Researcher: A histidine stands among lysines and small hydrophobic residues on a helix of our target, Mu-like prophage protein gp16 from Desulfovibrionaceae.

The target sequence is: MRPESRKSLLAKIHIAKKDLGLDDASYRAVLERLTEHESAGDCTVPQLVRVVAYLRTLGWQEPAKKPSRRKPAVPGAAGYIDKMEALLAEAKRPWSYAGGIAKRMFGVEKLEWLTPEQARGVLAALSRDAARHGRPA

The starting minibinder, 68 residues long, is: RNRFREFFDDEEEYRRFAAGVDRFARRRGRRGYNIDDDEDFYEDILRHAYENYDDDDDDFLRALFAAA

Predicted starting complex, target first:
Amino acid sequence: MRPESRKSLLAKIHIAKKDLGLDDASYRAVLERLTEHESAGDCTVPQLVRVVAYLRTLGWQEPAKKPSRRKPAVPGAAGYIDKMEALLAEAKRPWSYAGGIAKRMFGVEKLEWLTPEQARGVLAALSRDAARHGRPA
Amino acid sequence: RNRFREFFDDEEEYRRFAAGVDRFARRRGRRGYNIDDDEDFYEDILRHAYENYDDDDDDFLRALFAAA
Repeated sequence: MRPESRKSLLAKIHIAKKDLGLDDASYRAVLERLTEHESAGDCTVPQLVRVVAYLRTLGWQEPAKKPSRRKPAVPGAAGYIDKMEALLAEAKRPWSYAGGIAKRMFGVEKLEWLTPEQARGVLAALSRDAARHGRPA
Repeated sequence: RNRFREFFDDEEEYRRFAAGVDRFARRRGRRGYNIDDDEDFYEDILRHAYENYDDDDDDFLRALFAAA
């Protein structure tokens, strides 16, 4: 839901140039036609969005993003989230692993949507898993 | 030709990143190798950063540093 960042848009454009096999002249012509600029660095965010949209019409497929590594913010549950982080790090598991537990236990699609009580439940499941596999709980 | 400069607003942060790239280039350096002309390196770094950042401009810079 978050607006795409300027840096992300710049990265996409350069990735798409390479993926589509555009030479420098073709790339500059696209930029000039859509934005009146010869360099993506001079473009505004709306202009960059237009360029990315056009490159997608040429057949460019955006790279899949990896799951977020950001520690989720759960009001009233920061202590539980900290413990989850430690258990996940010890098990070498991503936050999406805990997200799967939350979905299975409570039907909650994002960790940020957990109540403090639900977060405690997910932590308990991670702790039980750690104990089952001989990891510190 | 400093292709990564446009991703930084802070000159000091850019210099730290550029020093890392320069160290990388020295470790891989063959005679005639110019990191600034290495399109595969440039794209690999950007793709890695794009794949690994948490939808935040500050995190994108962290991902760039990690990729280099």

How do they meet?

Modeller: All the structures and binding changes here are computed predictions, with nothing measured. That histidine is target His14, and the binder's second helix lies against it, Ala11 and Ile15. Acidic binder loops meet basic target side chains nearby. Substituted residues always belong to the binder, and the partners they touch to the target.

Researcher: The first candidate changes Glu39 to Asp, in the second helix, where the glutamate grazes target Lys18. What happens?

Modeller: Computed binding is about the same, so the starting design remains the parent, the design that candidates are built on. The new pose is uncertain, but shortening a peripheral side chain while keeping its charge probably disturbs little.

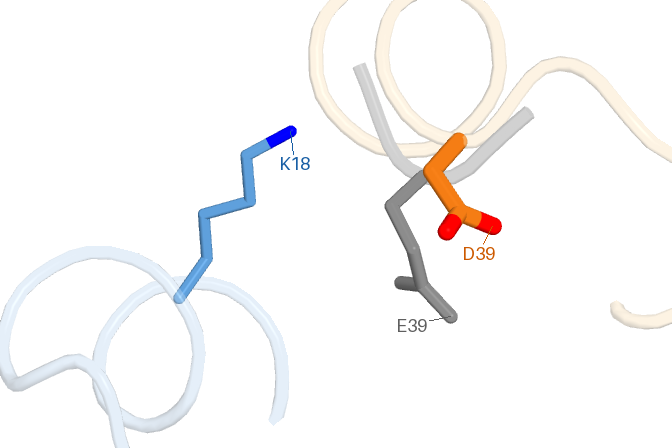
Glu39 to Asp beside target Lys18, with the old side chain gray, the new one orange and target residues blue. Here and below, any dashes link polar atoms that lie close in one sampled model; only those that persist from model to model count as bonds in the text.

Researcher: What about Arg47 to His? This helix residue rests on target Ile15 and forms a salt bridge with Asp19.

Modeller: It ranks worse and is dropped. Its contacts cannot be placed reliably. Perhaps a compact polar ring suits Ile15 less than arginine's flexible hydrocarbon stem does.

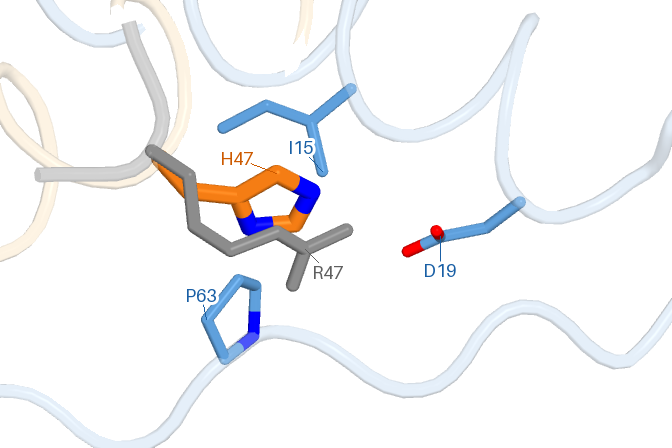
Arg47 to His, overlaid on the parent's pose near target Ile15, Asp19 and Pro63.

Researcher: And Arg47 to Val together with Phe7 to Tyr? Phe7 reaches from a loop onto target Lys7, Leu10 and Ala11.

Modeller: Computed binding goes down, with no dependable pose. The added hydroxyl may fit that largely nonpolar patch poorly, or valine may be too short and too unfavorable in a helix. The two effects cannot be separated.

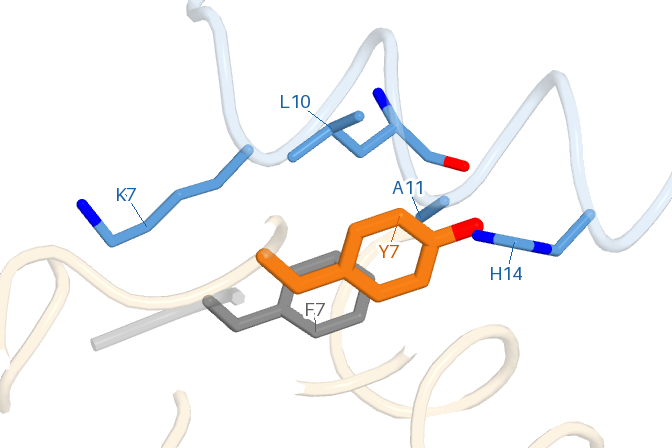
Phe7 to Tyr, overlaid on the parent's pose near target Lys7, Leu10 and Ala11.

Researcher: Suppose we pair Phe7 to Leu with Glu6 to Arg, its loop neighbor. Glu6 hydrogen-bonds to target His14.

Modeller: That is expected to be a weaker binder, and its geometry is unresolved. Arginine replaces a hydrogen-bond acceptor with a positive charge near a basic surface, while leucine offers less area than the ring. Either could hurt.

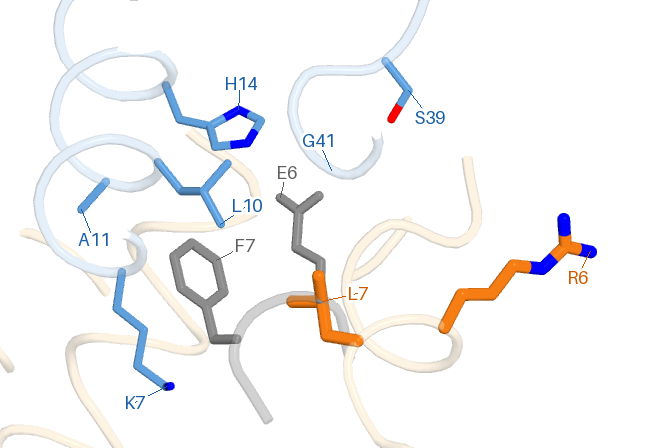
Glu6 to Arg and Phe7 to Leu, overlaid on the parent's pose near target Lys7, Leu10 and His14.

Researcher: How about Phe7 to Ala with Phe60 to Leu? Phe60, in the third helix, shares target Lys7 and Ala11 with Phe7.

Modeller: The candidate is inferior by the score. No trustworthy structure emerges, but shrinking both side chains plausibly uncovers the patch they share.

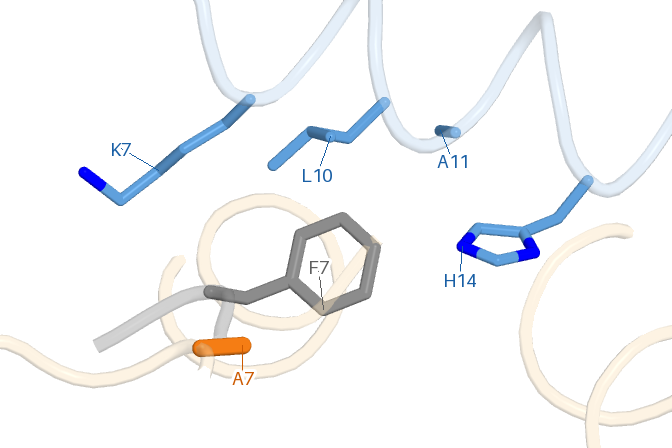
Phe7 to Ala, overlaid on the parent's pose near target Lys7, Leu10 and Ala11.

Researcher: Next come Leu46 to Tyr and Tyr53 to Phe. Helical Leu46 touches target Ala11 and His14, while loop residue Tyr53 hydrogen-bonds to Ser8 and, through its backbone, Lys65.

Modeller: This ranks worse, and its placement is unclear. Tyrosine may be too bulky where the helices meet, though removing the hydroxyl at position 53 could also contribute.

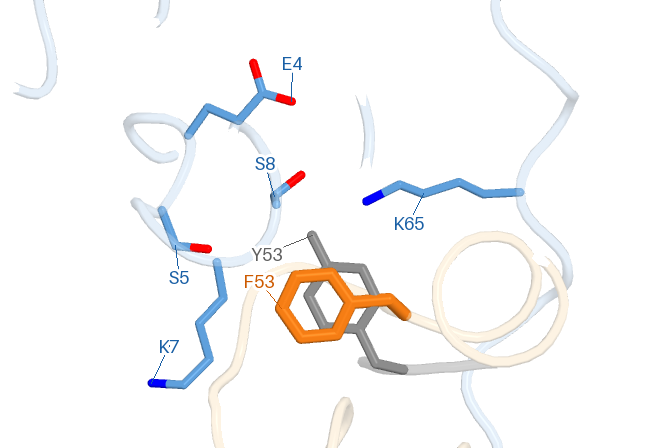
Tyr53 to Phe near target Ser5, Ser8 and Lys65.

Researcher: What of Tyr50 to Trp with Glu51 to Arg, late in the second helix? Tyr50 lies among target Lys12, Ile15, Pro63 and Lys65, and Glu51 shares a backbone hydrogen bond with Lys66.

Modeller: Computed binding holds roughly level, so the parent stays. The pose is doubtful, but another aromatic might cover similar ground, and a backbone bond need not depend on the side chain.

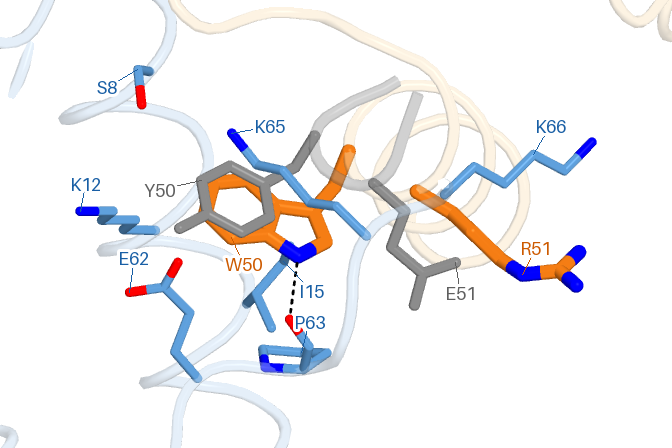
Tyr50 to Trp and Glu51 to Arg near target Ile15, Pro63, Lys65 and Lys66.

Researcher: And Leu46 to Val with Asp57 to Glu? Asp57, in the acidic loop, hydrogen-bonds to target Ser5 and touches Lys7.

Modeller: It ranks about the same and is not kept. Val46 retains Ala11 but loses His14, while Glu57 trades the Ser5 bond for a salt bridge with Lys7. The gains and losses may cancel.

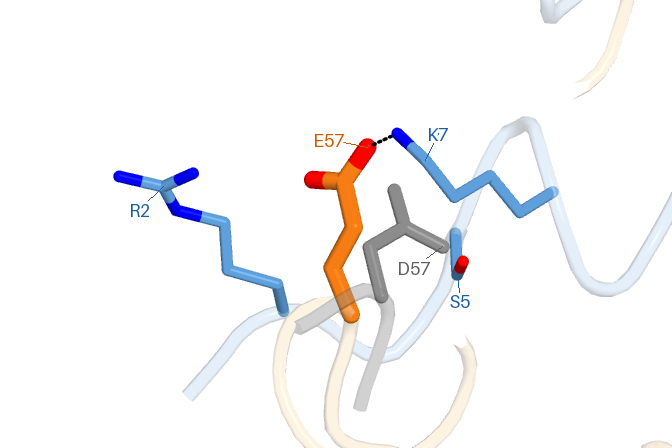
Asp57 to Glu near target Ser5 and Lys7, with the parent overlaid on the new pose.

Researcher: What does Glu43 to Ile do alone? This helix glutamate lies against target Lys18, close to the similarly charged Asp19.

Modeller: Computed binding goes up, and this becomes the parent. Ile43 contacts both His14 and Lys18. It probably helps by removing repulsion and laying hydrocarbon against the histidine ring and lysine stem. Elsewhere, target Lys7 exchanges binder Asp9 and Leu61 for Glu13 and Phe8.

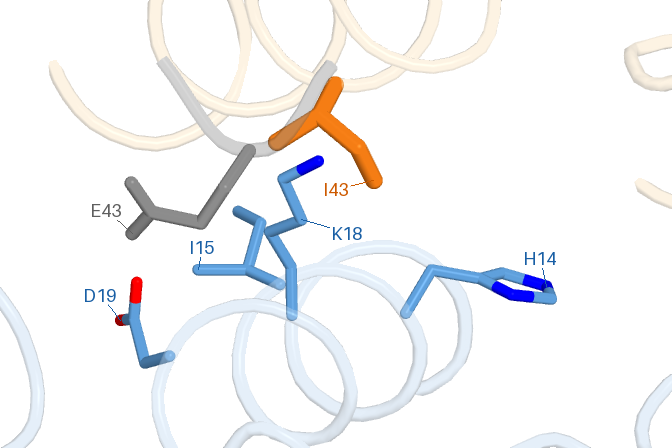
Glu43 to Ile near target His14, Lys18 and Asp19.

Researcher: On that parent, consider Tyr53 to Glu and Asp57 to Trp. Here Tyr53 leans on target Ser8, and Asp57 has no consistent partner.

Modeller: The pair ranks worse. Glu53 hydrogen-bonds to Ser8 and pairs with Lys65, and Trp57 touches Lys7. However, binder Phe60 loses Lys7, and binder Glu6 loses its backbone bond to target Arg6. Those losses may outweigh the new contacts.

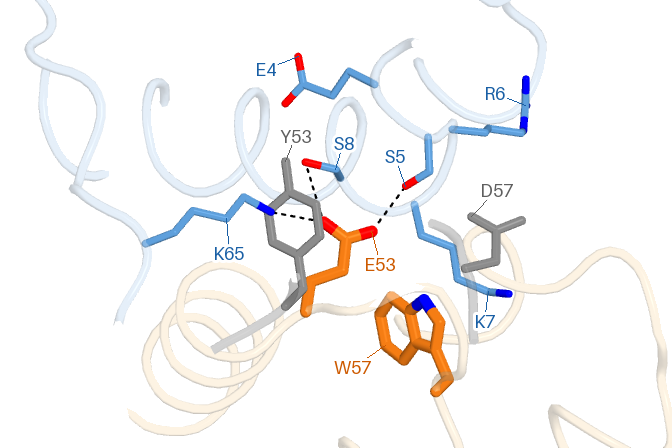
Tyr53 to Glu and Asp57 to Trp near target Lys7, Ser8 and Lys65.

Researcher: What about Tyr53 to Ile with Glu13 to Asp? Glu13, in the first helix, has that salt bridge to target Lys7.

Modeller: This is superior by the score, and both substitutions carry forward. Asp13 has no lasting contact, and Ile53 only brushes Ser5, Ser8 and Lys65, which explains little. The benefit may be indirect, since binder Asp56 now pairs with target Arg70, and binder Asp58 with Lys7.

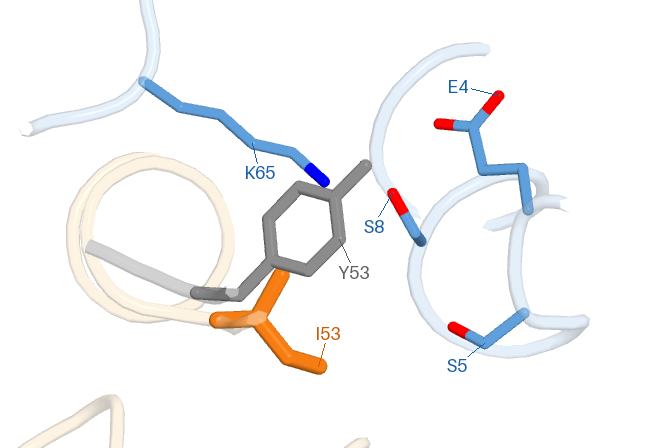
Tyr53 to Ile near target Ser5, Ser8 and Lys65.

Researcher: Now take Ala18 to Leu, in the first helix without a regular target partner, plus Glu39 to Asp, again at the edge of target Lys18.

Modeller: Computed binding is essentially unchanged, and neither is kept. Leu18 finds no steady partner either. Asp39 forms a salt bridge with Lys18, perhaps adding little because binder Asp40 already pairs with it.

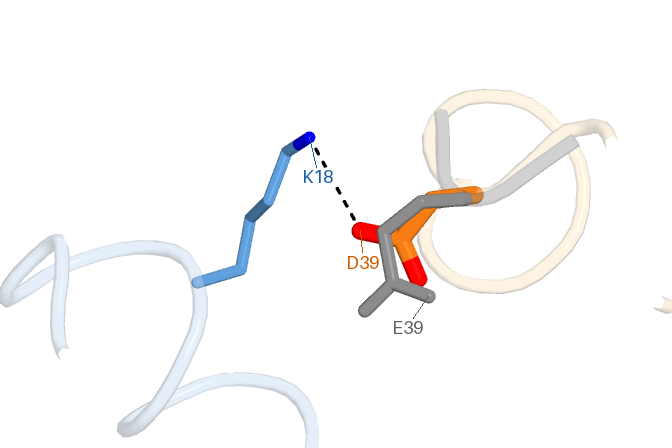
Glu39 to Asp beside target Lys18.

Researcher: Then what of Asp40 to Arg with Asn52 to Trp? Both are in the second helix, with Asp40 holding that bridge and Asn52 skimming target Lys66.

Modeller: It ranks far worse and yields no reliable pose. Turning attraction to Lys18 into repulsion is a likely cause, although the bulky tryptophan may share the blame.

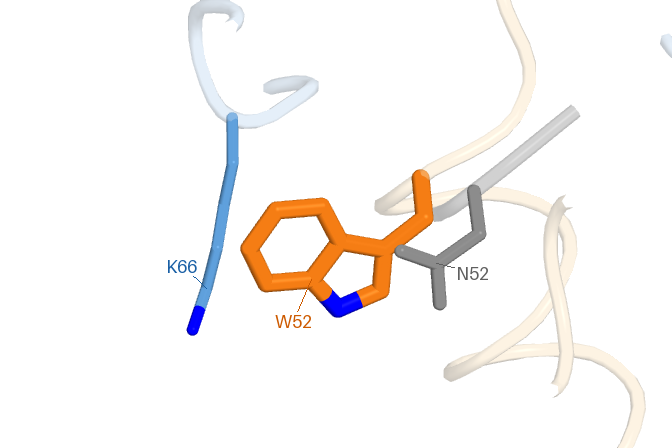
Asn52 to Trp beside target Lys66.

Researcher: How do the loop substitutions Glu6 to Phe and Asp58 to Gln fare? Glu6 hydrogen-bonds to target His14 and the Gly41 backbone, while Asp58 touches Ser5 and pairs with Lys7.

Modeller: Computed binding goes down sharply. The new contacts are uncertain, but phenylalanine cannot make those hydrogen bonds and glutamine cannot form a salt bridge, so both loops may lose their hold.

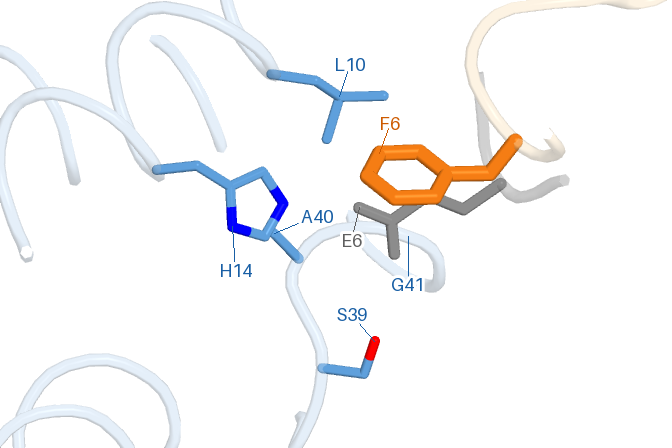
Glu6 to Phe, overlaid on the parent's pose near target His14 and Gly41.

Researcher: And Arg47 to Leu with Ile53 to Thr? Arg47 still meets target Ile15 and Asp19, and Ile53 makes only its glancing contacts.

Modeller: This is expected to be a stronger binder and becomes the parent. Leu47 gives up the salt bridge but spans Ile15 and Pro63. The backbones of binder Thr53 and Tyr50 hydrogen-bond to target Lys65, and Tyr50 also settles against Ile15. Better nonpolar coverage and a better seated loop could both contribute, so neither substitution gets sole credit.

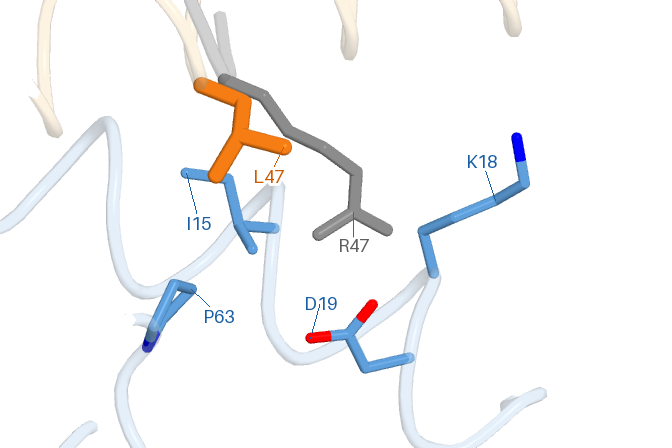
Arg47 to Leu near target Ile15, Asp19 and Pro63.

Researcher: Suppose Leu47 to Arg comes with Glu51 to Arg. Glu51 now holds target Lys66 by a salt bridge as well as the backbone bond.

Modeller: That is inferior by the score. Arg47 regains Asp19 but leaves Pro63, and Arg51 keeps the backbone bond while placing positive charge beside Lys66. Binder Tyr50 also loses its contact with Ile15 and its bond to Pro63. Since Arg51 is tolerated alongside Trp50 in the starting design, any penalty from it probably depends on context.

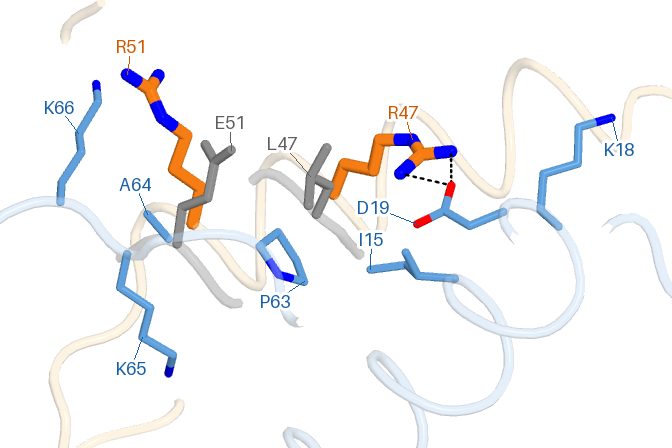
Leu47 to Arg and Glu51 to Arg near target Ile15, Asp19, Pro63 and Lys66.

Researcher: What about Tyr50 to Ile with Asp56 to Asn? Besides its ring contacts, Tyr50 hydrogen-bonds to target Glu62 and the Pro63 backbone. Loop residue Asp56 touches target Arg2 and pairs with Lys110.

Modeller: It is expected to be a much weaker binder. Ile50 touches Ala11, Lys12 and Pro63, but loses Ile15 and both of those bonds. Asn56 keeps only Arg2, and binder Asp58 loses its bridge to Lys7. The missing phenol ring and the missing charge may both matter.

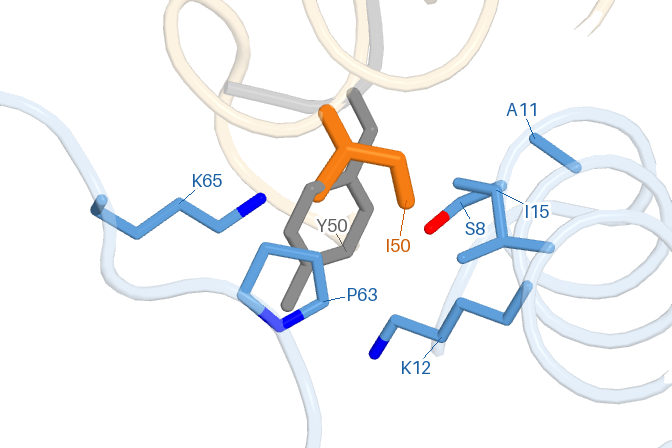
Tyr50 to Ile near target Lys12, Ile15 and Pro63, with the parent overlaid on the new pose.

Researcher: And Glu6 to Asp with Tyr42 to Ile? Both old residues hydrogen-bond to target His14, and Tyr42 also rests against it from the second helix.

Modeller: The candidate ranks far worse. Asp6 bonds to target Ser39 and the Gly41 backbone instead, Ile42 has no stable partner, and binder Leu46 loses Ala11 and His14. The shorter side chains apparently cannot maintain the cluster around the histidine.

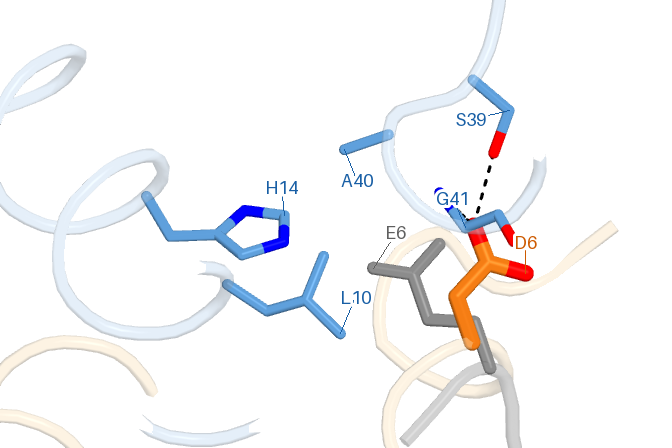
Glu6 to Asp near target His14, Ser39 and Gly41.

Researcher: What happens with Glu51 to His and Arg62 to Leu? Glu51 holds target Lys66, while Arg62, in the third helix, lies against the similarly charged target Arg70.

Modeller: Computed binding goes down steeply, and the pose shifts. His51 touches Pro63 instead of Lys66, and Leu62 has no persistent contact. Binder Leu47 loses Pro63, and binder Asp58 loses Lys7. Any relief of repulsion seems outweighed by this rearrangement.

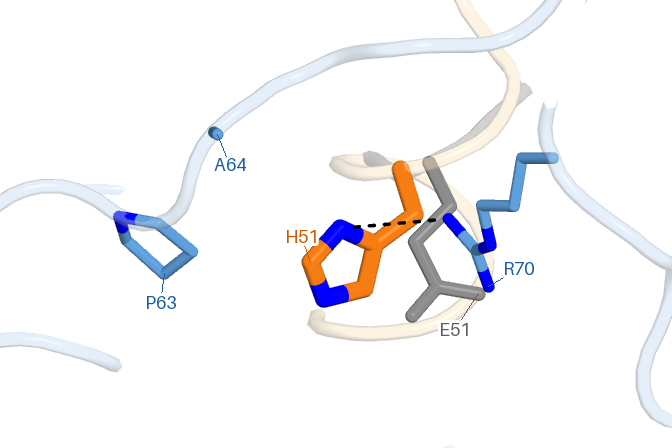
Glu51 to His near target Pro63, Ala64 and Arg70, with the parent overlaid on the new pose.

Researcher: Which design comes out best overall?

Modeller: The one carrying Glu13 to Asp, Glu43 to Ile, Arg47 to Leu and Tyr53 to Thr. It ranks far better than the start, and its interface is predicted with confidence.

Its sequence is: RNRFREFFDDEEDYRRFAAGVDRFARRRGRRGYNIDDDEDFYIDILLHAYENTDDDDDDFLRALFAAA

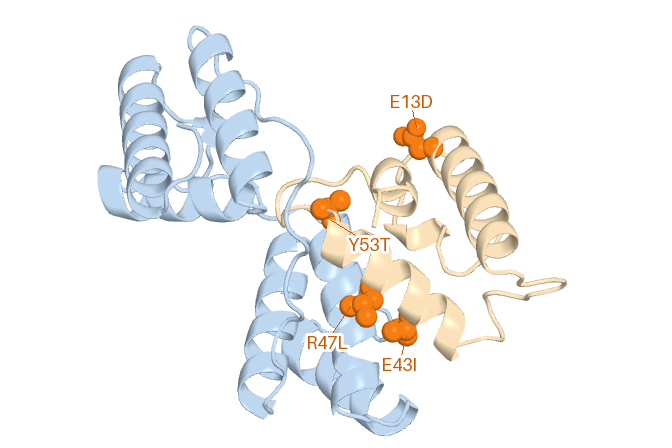
The final complex, with the target pale blue, the binder pale orange and side chains that differ from the start as orange spheres.

Researcher: So what does this target want from a binder?

Modeller: The predictions favor a nonpolar helix face, with binder Ile43, Leu46 and Leu47 covering target Ala11, His14, Ile15 and Pro63. Only Ile43 shows its benefit as a lone substitution. They also favor phenylalanines at binder positions 7 and 60 over target Lys7 and Ala11, an aromatic at 50, and side chains long enough to hydrogen-bond to His14, as binder Glu6 and Tyr42 do. Around this core, acids at binder positions 40, 51, 56 and 58 pair with target lysines.

The predictions argue against shrinking those aromatics, removing the paired acids, or placing an acid at position 43 beside target Asp19, though most of these warnings rest on double substitutions. An extra salt bridge is no guarantee of better computed binding, especially when nonpolar contact is lost along the way.